# Fitting a helical minibinder to a putative esterase

An arginine sits in a loop of this target, a putative esterase, between a glycine and a pair of threonines. Its long side chain offers both a positive charge and a greasy stem, and beside it run strands bearing leucine, valine and alanine.

Target sequence: MSLWRTVPDIEQINARQKNTIGEVLDIRFEGFDDESLTASMVVDHRTHQPYGLLHGGASVVLAETVGSVASYLCIDPSKFYCVGLEINANHLRGVRSGRVTAVARAIHIGRTTHVWDIRLTSDEGKASCVSRLTMAVVPLGENPPAR

Starting binder, 94 residues: GSRAELEAWFERNRERLREAYRRNPNASLATYFLAFDELAEEAEELGLDFDGFYAAFVRDLADYIGSGDRSEAAFERFLDRLRERFDALLRAAQ

Structure prediction before any mutation:
């Protein structure tokens, strides 16, 4: 049974990154399966902290981005939208270059909340960050936000 | 679930909101979204209109947040509205 209410369209998802922080940090959705969504992000001067390691905050941007899109794909967008409530992260290993890849998997998909487990790995396959994202599922009002 | 179980659930959550307010009148109430997944499951089992309740709650919460009024009186009015919405949810079971 697929997790997704809307089958992920990677090309369309990536097109929606235009004019967002995702474009600035070169976040790229890579693929999906029935239980997960995958995106990567560049590790270079755009995402470095002052000592030349991937900035922990940039990792959190990637985690929030992939988890938020995953939540959107699990709801009926004609009736609801998603907003982030809380994210936490543990930074396990520094990364200097290449890309980091985030895989989001659902811990909980409820009527009013989603909880995501998001794991980031380096090109060498080593864990760099573990994150948990909580999203609220909110009914569209008379003036829904832009998607 | 039973009506008595729903009442107990509601009173526990109302007291949690009061405790959060006493610690910090500006505390975020958004974590209450997590608590409503339990209510949603019980409401479906009992044939109650959870979607109507939740939409009304979201409007009430948005009004409380948007007012900027964090006085105890404003907070208690928000809790009174939440009680009213919960009572309406339970009346639909009859």
């Amino acid at each position: 049974m697929s997790l997704w209410r809307t089958v992920p369209d990677i090309e369309q998802i990536n097109a929606r990154q235009k004019n967002t922080i995702g474009e600035v940090l070169d976040i790229r959705f890579e693929g999906f399966d029935d239980e997960s969504l995958t995106a990567s992000m560049v590790v270079d001067h755009r995402t470095h902290q002052p000592y030349g390691l991937l900035h922990g905050g940039a990792s959190v941007v990637l985690a929030e981005t992939v988890g938020s899109v995953a939540s959107y794909l699990c709801i009926d967008p004609s009736k609801f939208y998603c907003v982030g409530l809380e994210i936490n992260a543990n930074h396990l290993r520094g990364v200097r270059s290449g890309r980091v890849t985030a895989v989001a998997r659902a811990i909980h998909i409820g009527r009013t909340t989603h909880v995501w487990d998001i794991r980031l790995t380096s090109d060498e396959g080593k864990a760099s960050c573990v994150s948990r994202l909580t999203m609220a599922v909110v009914p569209l009002g008379e003036n829904p936000p832009a998607r | 679930g039973s009506r008595a179980e729903l009442e107990a659930w509601f009173e526990r959550n109302r007291e949690r909101l009061r405790e959060a307010y006493r610690r910090n009148p500006n505390a975020s109430l958004a974590t209450y979204f997590l608590a409503f997944d339990e209510l949603a499951e019980e409401a479906e089992e009992l044939g109650l209109d959870f979607d109507g309740f939740y939409a009304a709650f979201v409007r009430d919460l948005a009004d409380y947040i948007g007012s900027g009024d964090r006085s105890e009186a404003a907070f208690e009015r928000f809790l009174d509205r939440l009680r009213e919405r919960f009572d309406a949810l339970l009346r639909a079971a009859q």

All structures and outcomes here come from computational predictions, not from measurements. The binder meets the target with its second and third helices. Each mutant is compared with the parent, the best design so far, and mutations are always in the binder.

## D37->S

D37, on helix 2, hydrogen-bonds to the target's H108 and T112 and to the backbone of R111 and T112. The serine mutant is a poorer predicted binder, with no reliable docked arrangement. Serine is short and neutral, and probably cannot replace a carboxylate that gathers the loop's hydrogen-bond donors.

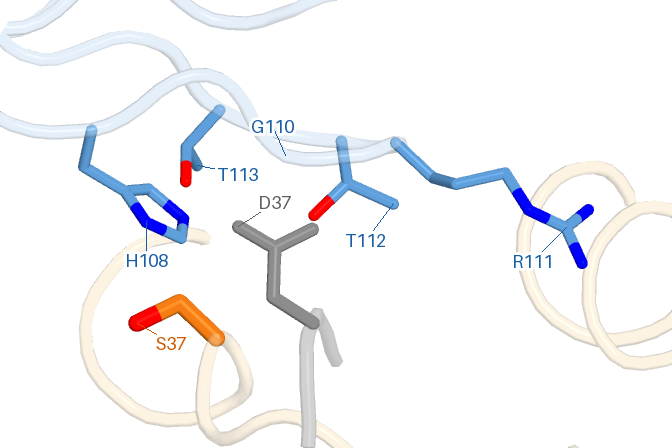
D37->S overlaid on the parent's pose near target H108, R111 and T112, with the old side chain gray, the new one orange and target residues blue. Dashes in these pictures mark polar contacts in a single prediction; the text counts only contacts that most of the models share.

## D51->L and A62->G

On helix 3, D51 forms a salt bridge with target R111, while A62 makes no lasting contact. Together the mutations are predicted to strengthen binding, and this mutant becomes the parent.

L51 trades the salt bridge for nonpolar contact with target F80 and P139, and G62 stays off the interface. Elsewhere, binder S28 gains a hydrogen bond to target E86, and binder A30 reaches E86 and T134. The binder may have reseated, but neither mutation can claim the credit alone.

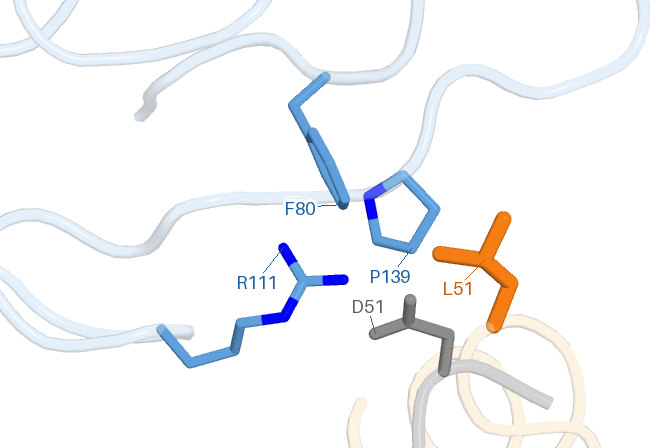
D51->L with target F80, R111 and P139.

## L34->F and F50->L

L34 rests against target T113 and V115, and F50 against R111 and T112. This pair is expected to hurt badly, and the complex becomes uncertain. Crowding at 34, lost surface at 50, or both could be responsible.

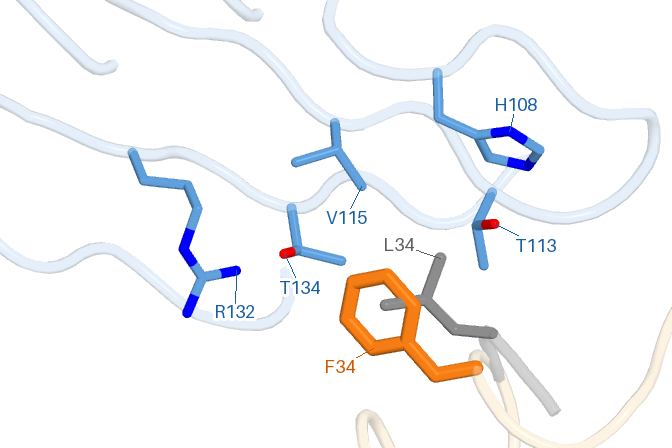
L34->F beside target T113, V115 and T134.

## L29->A

L29, early in helix 2, touches target L85. Shortening it leaves predicted binding about the same, and the parent stays. A29 only grazes target L85, A146 and R147, while binder A55 and R59 pick up target E142, the arginine through a salt bridge. Either the leucine contributes little or these gains offset its loss.

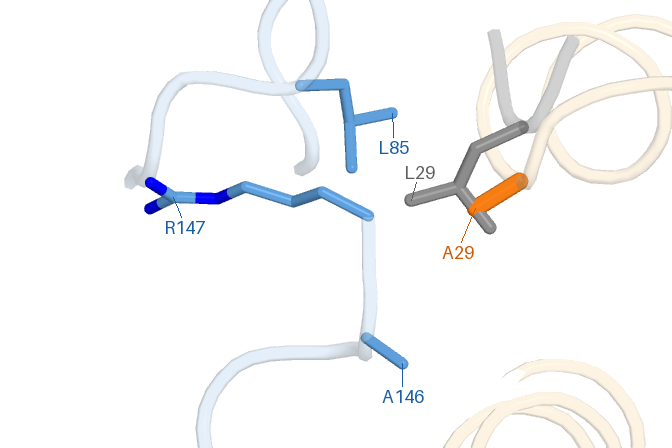
L29->A with target L85, A146 and R147.

## Y54->H

Y54, on helix 3, lies against target T112, V137 and P139 and hydrogen-bonds to the backbone of T112 and V137. Histidine makes a much better predicted binder and is carried forward.

H54 keeps that packing and the bond to V137, gives up the bond to T112, and adds target F80. Binder A55 now meets target P139, and binder L29 reaches P145 and A146. The smaller ring probably lets the helix settle closer while still offering a hydrogen bond.

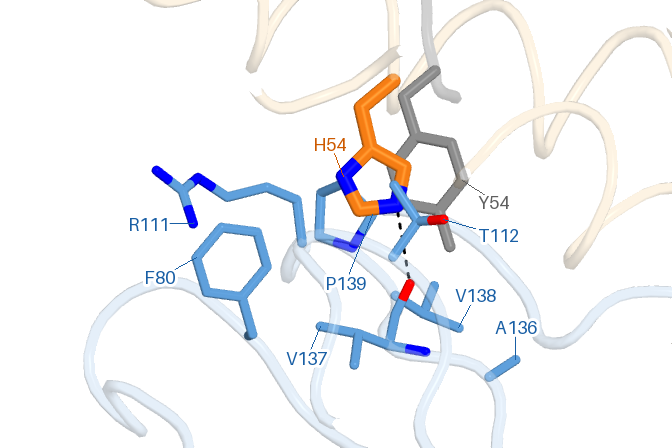
Y54->H among target F80, T112, V137 and P139.

## E41->Y and E44->D

Both glutamates lie along target R111, and E44 forms a salt bridge with it. The change is computed to be strongly unfavorable, leaving no dependable pose. Aspartate may be too short to reach the arginine, or tyrosine may crowd it.

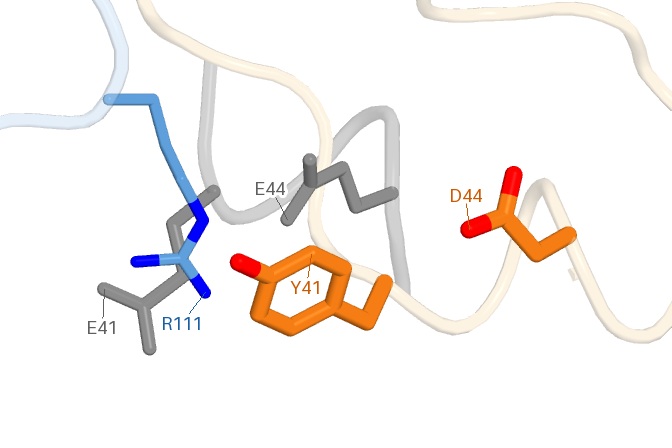
E41->Y and E44->D overlaid on the parent's pose beside target R111.

## A30->G and R59->H

A30 nestles against target L85, E86 and T134, and R59 pairs with target E142. These mutations are expected to reduce affinity sharply, and the binder's placement becomes unclear. Glycine removes a methyl group and loosens helices, while histidine is shorter than arginine and mostly uncharged. Either could matter.

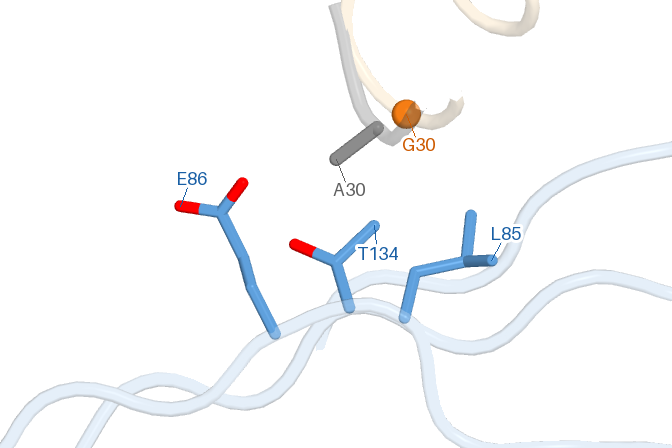
A30->G overlaid on the parent's pose, with target L85, E86 and T134.

## F36->Y and E41->Q

F36 contacts target T112, and E41 contacts R111. The result is a poorer predicted binder. Y36 still meets T112, but Q41 only brushes R111. Binder F50 gains contact with that arginine, while binder H54 loses target F80 and V137. The added hydroxyl or the missing charge may shift the helices enough to unseat the histidine.

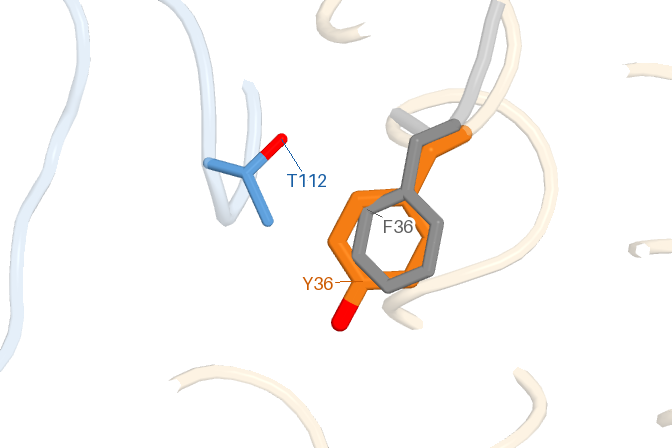
F36->Y next to target T112.

## N24->D

N24 sits in a binder loop and has no steady contact with the target. Aspartate here is predicted to weaken binding greatly, and no convincing complex emerges. The contacts do not explain this, though the new charge might disturb the binder's own loop.

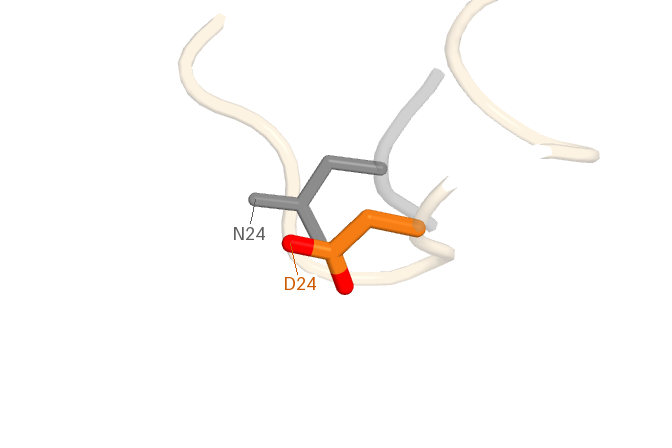
N24->D overlaid on the parent's pose, with no target residue near enough to draw.

## A30->S and H54->F

A30 faces target L85, E86 and T134. H54 touches F80, T112, V137 and P139 and bonds to the V137 backbone. The double mutant is a far poorer predicted binder, without a trustworthy pose. Phenylalanine cannot make the side-chain hydrogen bond available to tyrosine and histidine, and serine brings a hydroxyl up against a leucine. Their effects cannot be separated.

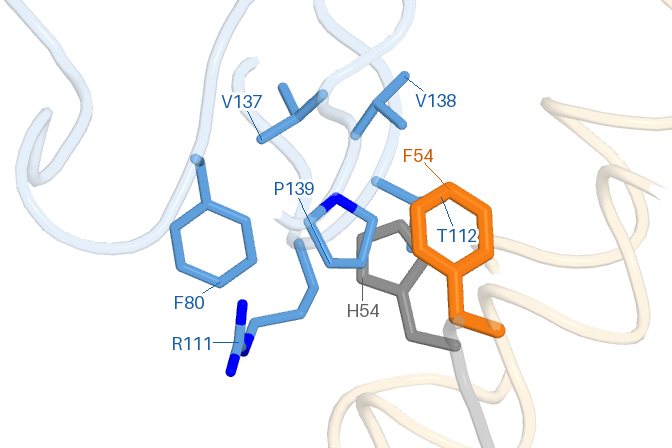
H54->F with target F80, T112, V137 and P139.

## V58->Q

V58, on helix 3, leans on target P145. Glutamine is expected to hurt considerably, and the docking becomes doubtful. A long polar side chain is probably a poor substitute for compact valine against a proline ring.

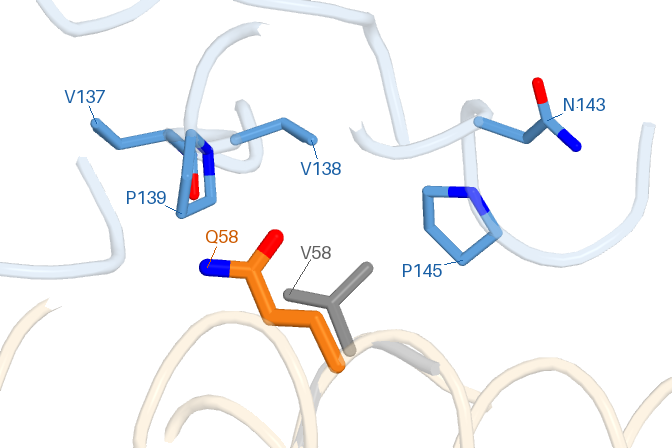
V58->Q overlaid on the parent's pose near target V138, P139 and P145.

## F33->V and V58->S

F33 spans target L85, A136 and P145, with a backbone hydrogen bond to T113, and V58 also touches P145. Replacing both is computed to be very unfavorable, and no clear binding mode remains. Each mutation removes nonpolar surface, so the pair probably leaves this patch poorly covered.

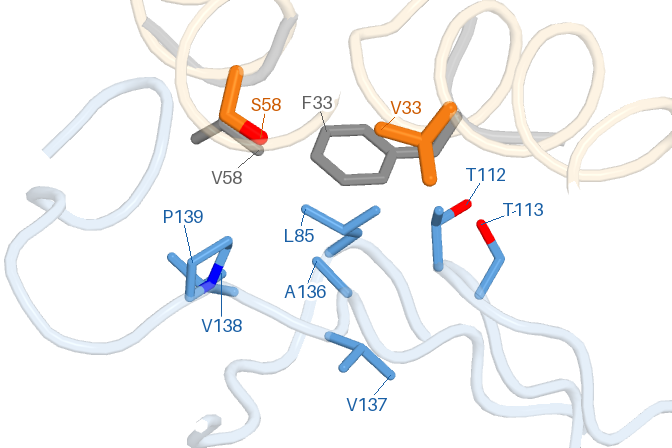
F33->V and V58->S overlaid on the parent's pose, with target L85, A136 and P139.

## A30->F

This time A30, against target L85, E86 and T134, changes alone. Phenylalanine is predicted to weaken binding severely, and the pose is no longer credible. The helix likely runs too close to the strands to admit a ring. The glycine and serine mutants also fared badly, though each carried another mutation.

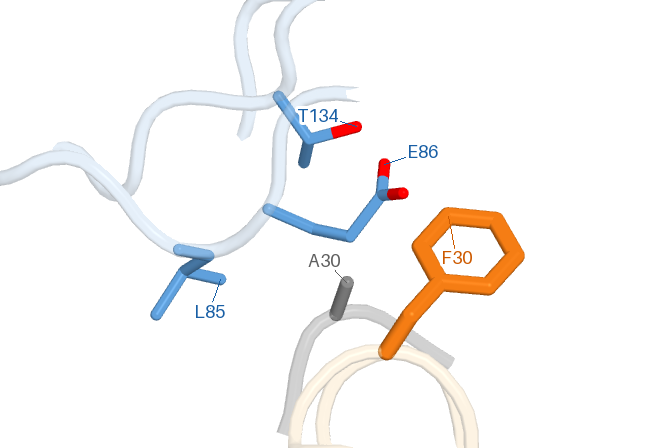
A30->F against target L85, E86 and T134.

## L34->F

In the current parent, L34 touches target T113. On its own, phenylalanine is expected to reduce affinity greatly, with no well-defined complex. The rigid ring probably does not fit where leucine does. This mutation could therefore account for the earlier result with F50->L, whose own effect remains unknown.

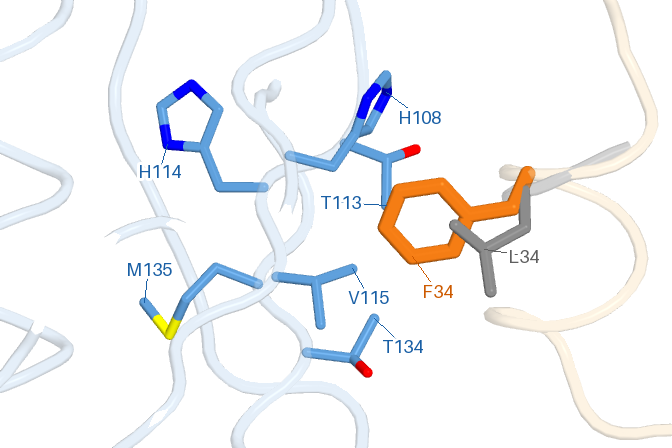
L34->F overlaid on the parent's pose near target H108, T113 and V115.

## F33->Y and F36->Q

F33 covers target L85, A136 and P145, and F36 sits against T112. This mutant is a much poorer predicted binder and finds no reliable placement. Both mutations add polarity, so the cause could be a buried hydroxyl at 33, the loss of a ring at 36, or both.

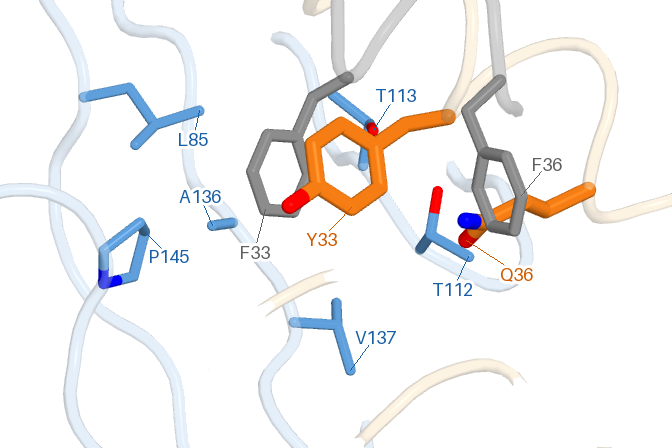
F33->Y and F36->Q overlaid on the parent's pose, with target L85, T112, A136 and P145.

## L29->A and L51->D

L29 now touches target L85, P145 and A146, while L51 touches F80 and P139. The combination is expected to enhance affinity and becomes the new parent.

A29 contacts target R147, and the restored D51 forms salt bridges with target K79 and R111. Binder H54 gains a hydrogen bond to R111, binder F50 rests against it, and binder I65 reaches target A146. L29->A was neutral before, which hints at a role for the aspartate, but that parent lacked H54. Both leucine and aspartate at 51 have appeared in favorable pairs, so the preference may depend on the neighbors.

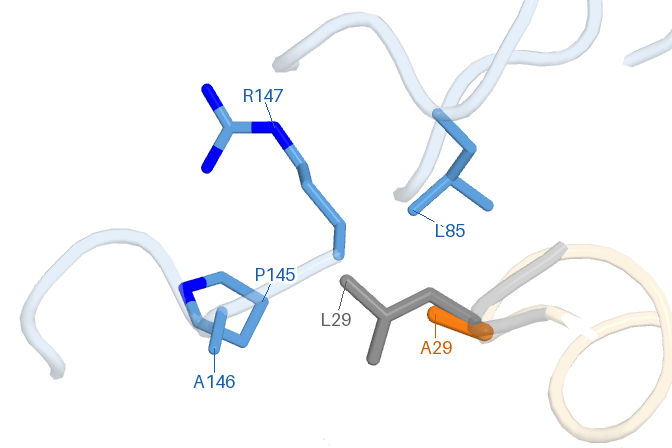
L29->A with target L85, P145, A146 and R147.

## R59->N

R59 forms a salt bridge with target E142. Asparagine is computed to be highly unfavorable. N59 holds no steady contact, binder H54 loses target F80 and V137, and binder A29 loses R147. The long, charged arginine seems to hold more than its own corner in place, which may also bear on the earlier mutant containing R59->H.

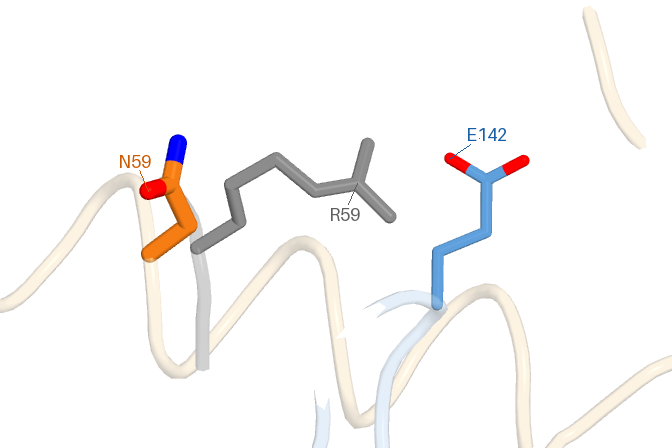
R59->N near target E142.

## A55->E

A55 touches target P139 and E142. Glutamate is predicted to weaken binding substantially. E55 keeps contact with P139, but binder R59 loses its salt bridge to E142. Binder V58 also comes away from target P145, and A29 from R147. The new negative charge probably repels E142 and may compete for the arginine.

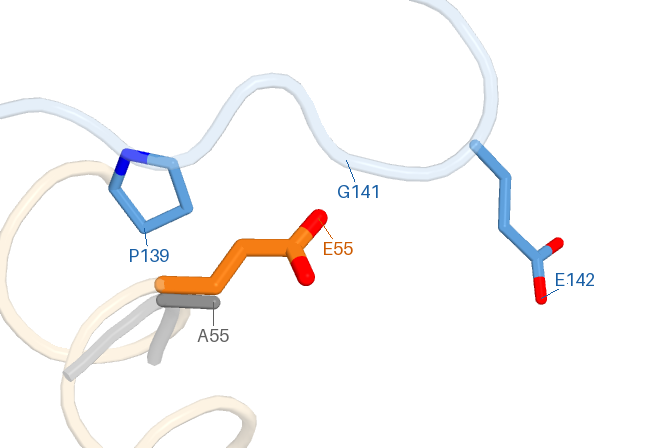
A55->E with target P139, G141 and E142.

## The final design

The best design is the one produced by L29->A and L51->D. It differs from the start by L29->A, Y54->H and A62->G, since position 51 has returned to aspartate. It is a far better predicted binder than the start, and its interface is modelled with confidence.

Final sequence: GSRAELEAWFERNRERLREAYRRNPNASAATYFLAFDELAEEAEELGLDFDGFHAAFVRDLGDYIGSGDRSEAAFERFLDRLRERFDALLRAAQ

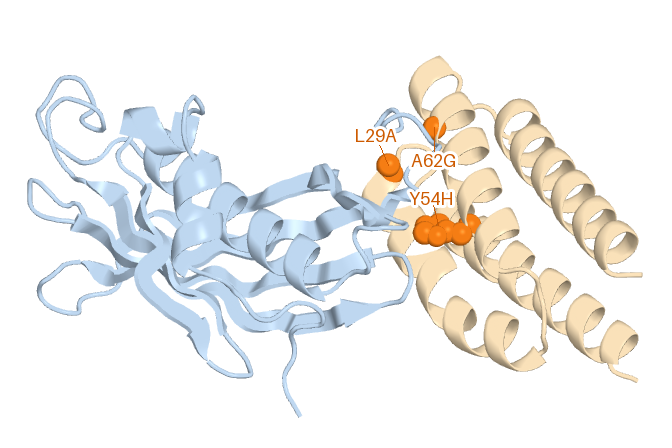
The final complex, with the target pale blue, the binder pale orange and side chains that differ from the start as orange spheres.

## What this target wants

At the target's R111 loop, the predictions favor acidic partners. Binder D37 supplies hydrogen bonds that serine apparently cannot, while E44 and D51 form salt bridges, although those last residues were changed only in pairs. Binder F36 and F50 add nonpolar contact around T112.

Along the target's L85, T113, T134 and A136, the predictions favor closely fitted nonpolar side chains: alanine at binder position 30, leucine at 34 and, on less direct evidence, phenylalanine at 33. Avoid phenylalanine at 30 or 34. Position 29 tolerates alanine.

From target V137 to P145, the clearest predicted gain comes from histidine at binder position 54, a compact ring that can hydrogen-bond to exposed backbone. Beside it, the predictions favor a small residue at 55, valine at 58 and arginine at 59 to pair with target E142. They disfavor an acid at 55, glutamine at 58 and asparagine at 59. Even away from the interface, they favor keeping N24 over aspartate, so a residue without target contacts is not necessarily free to change.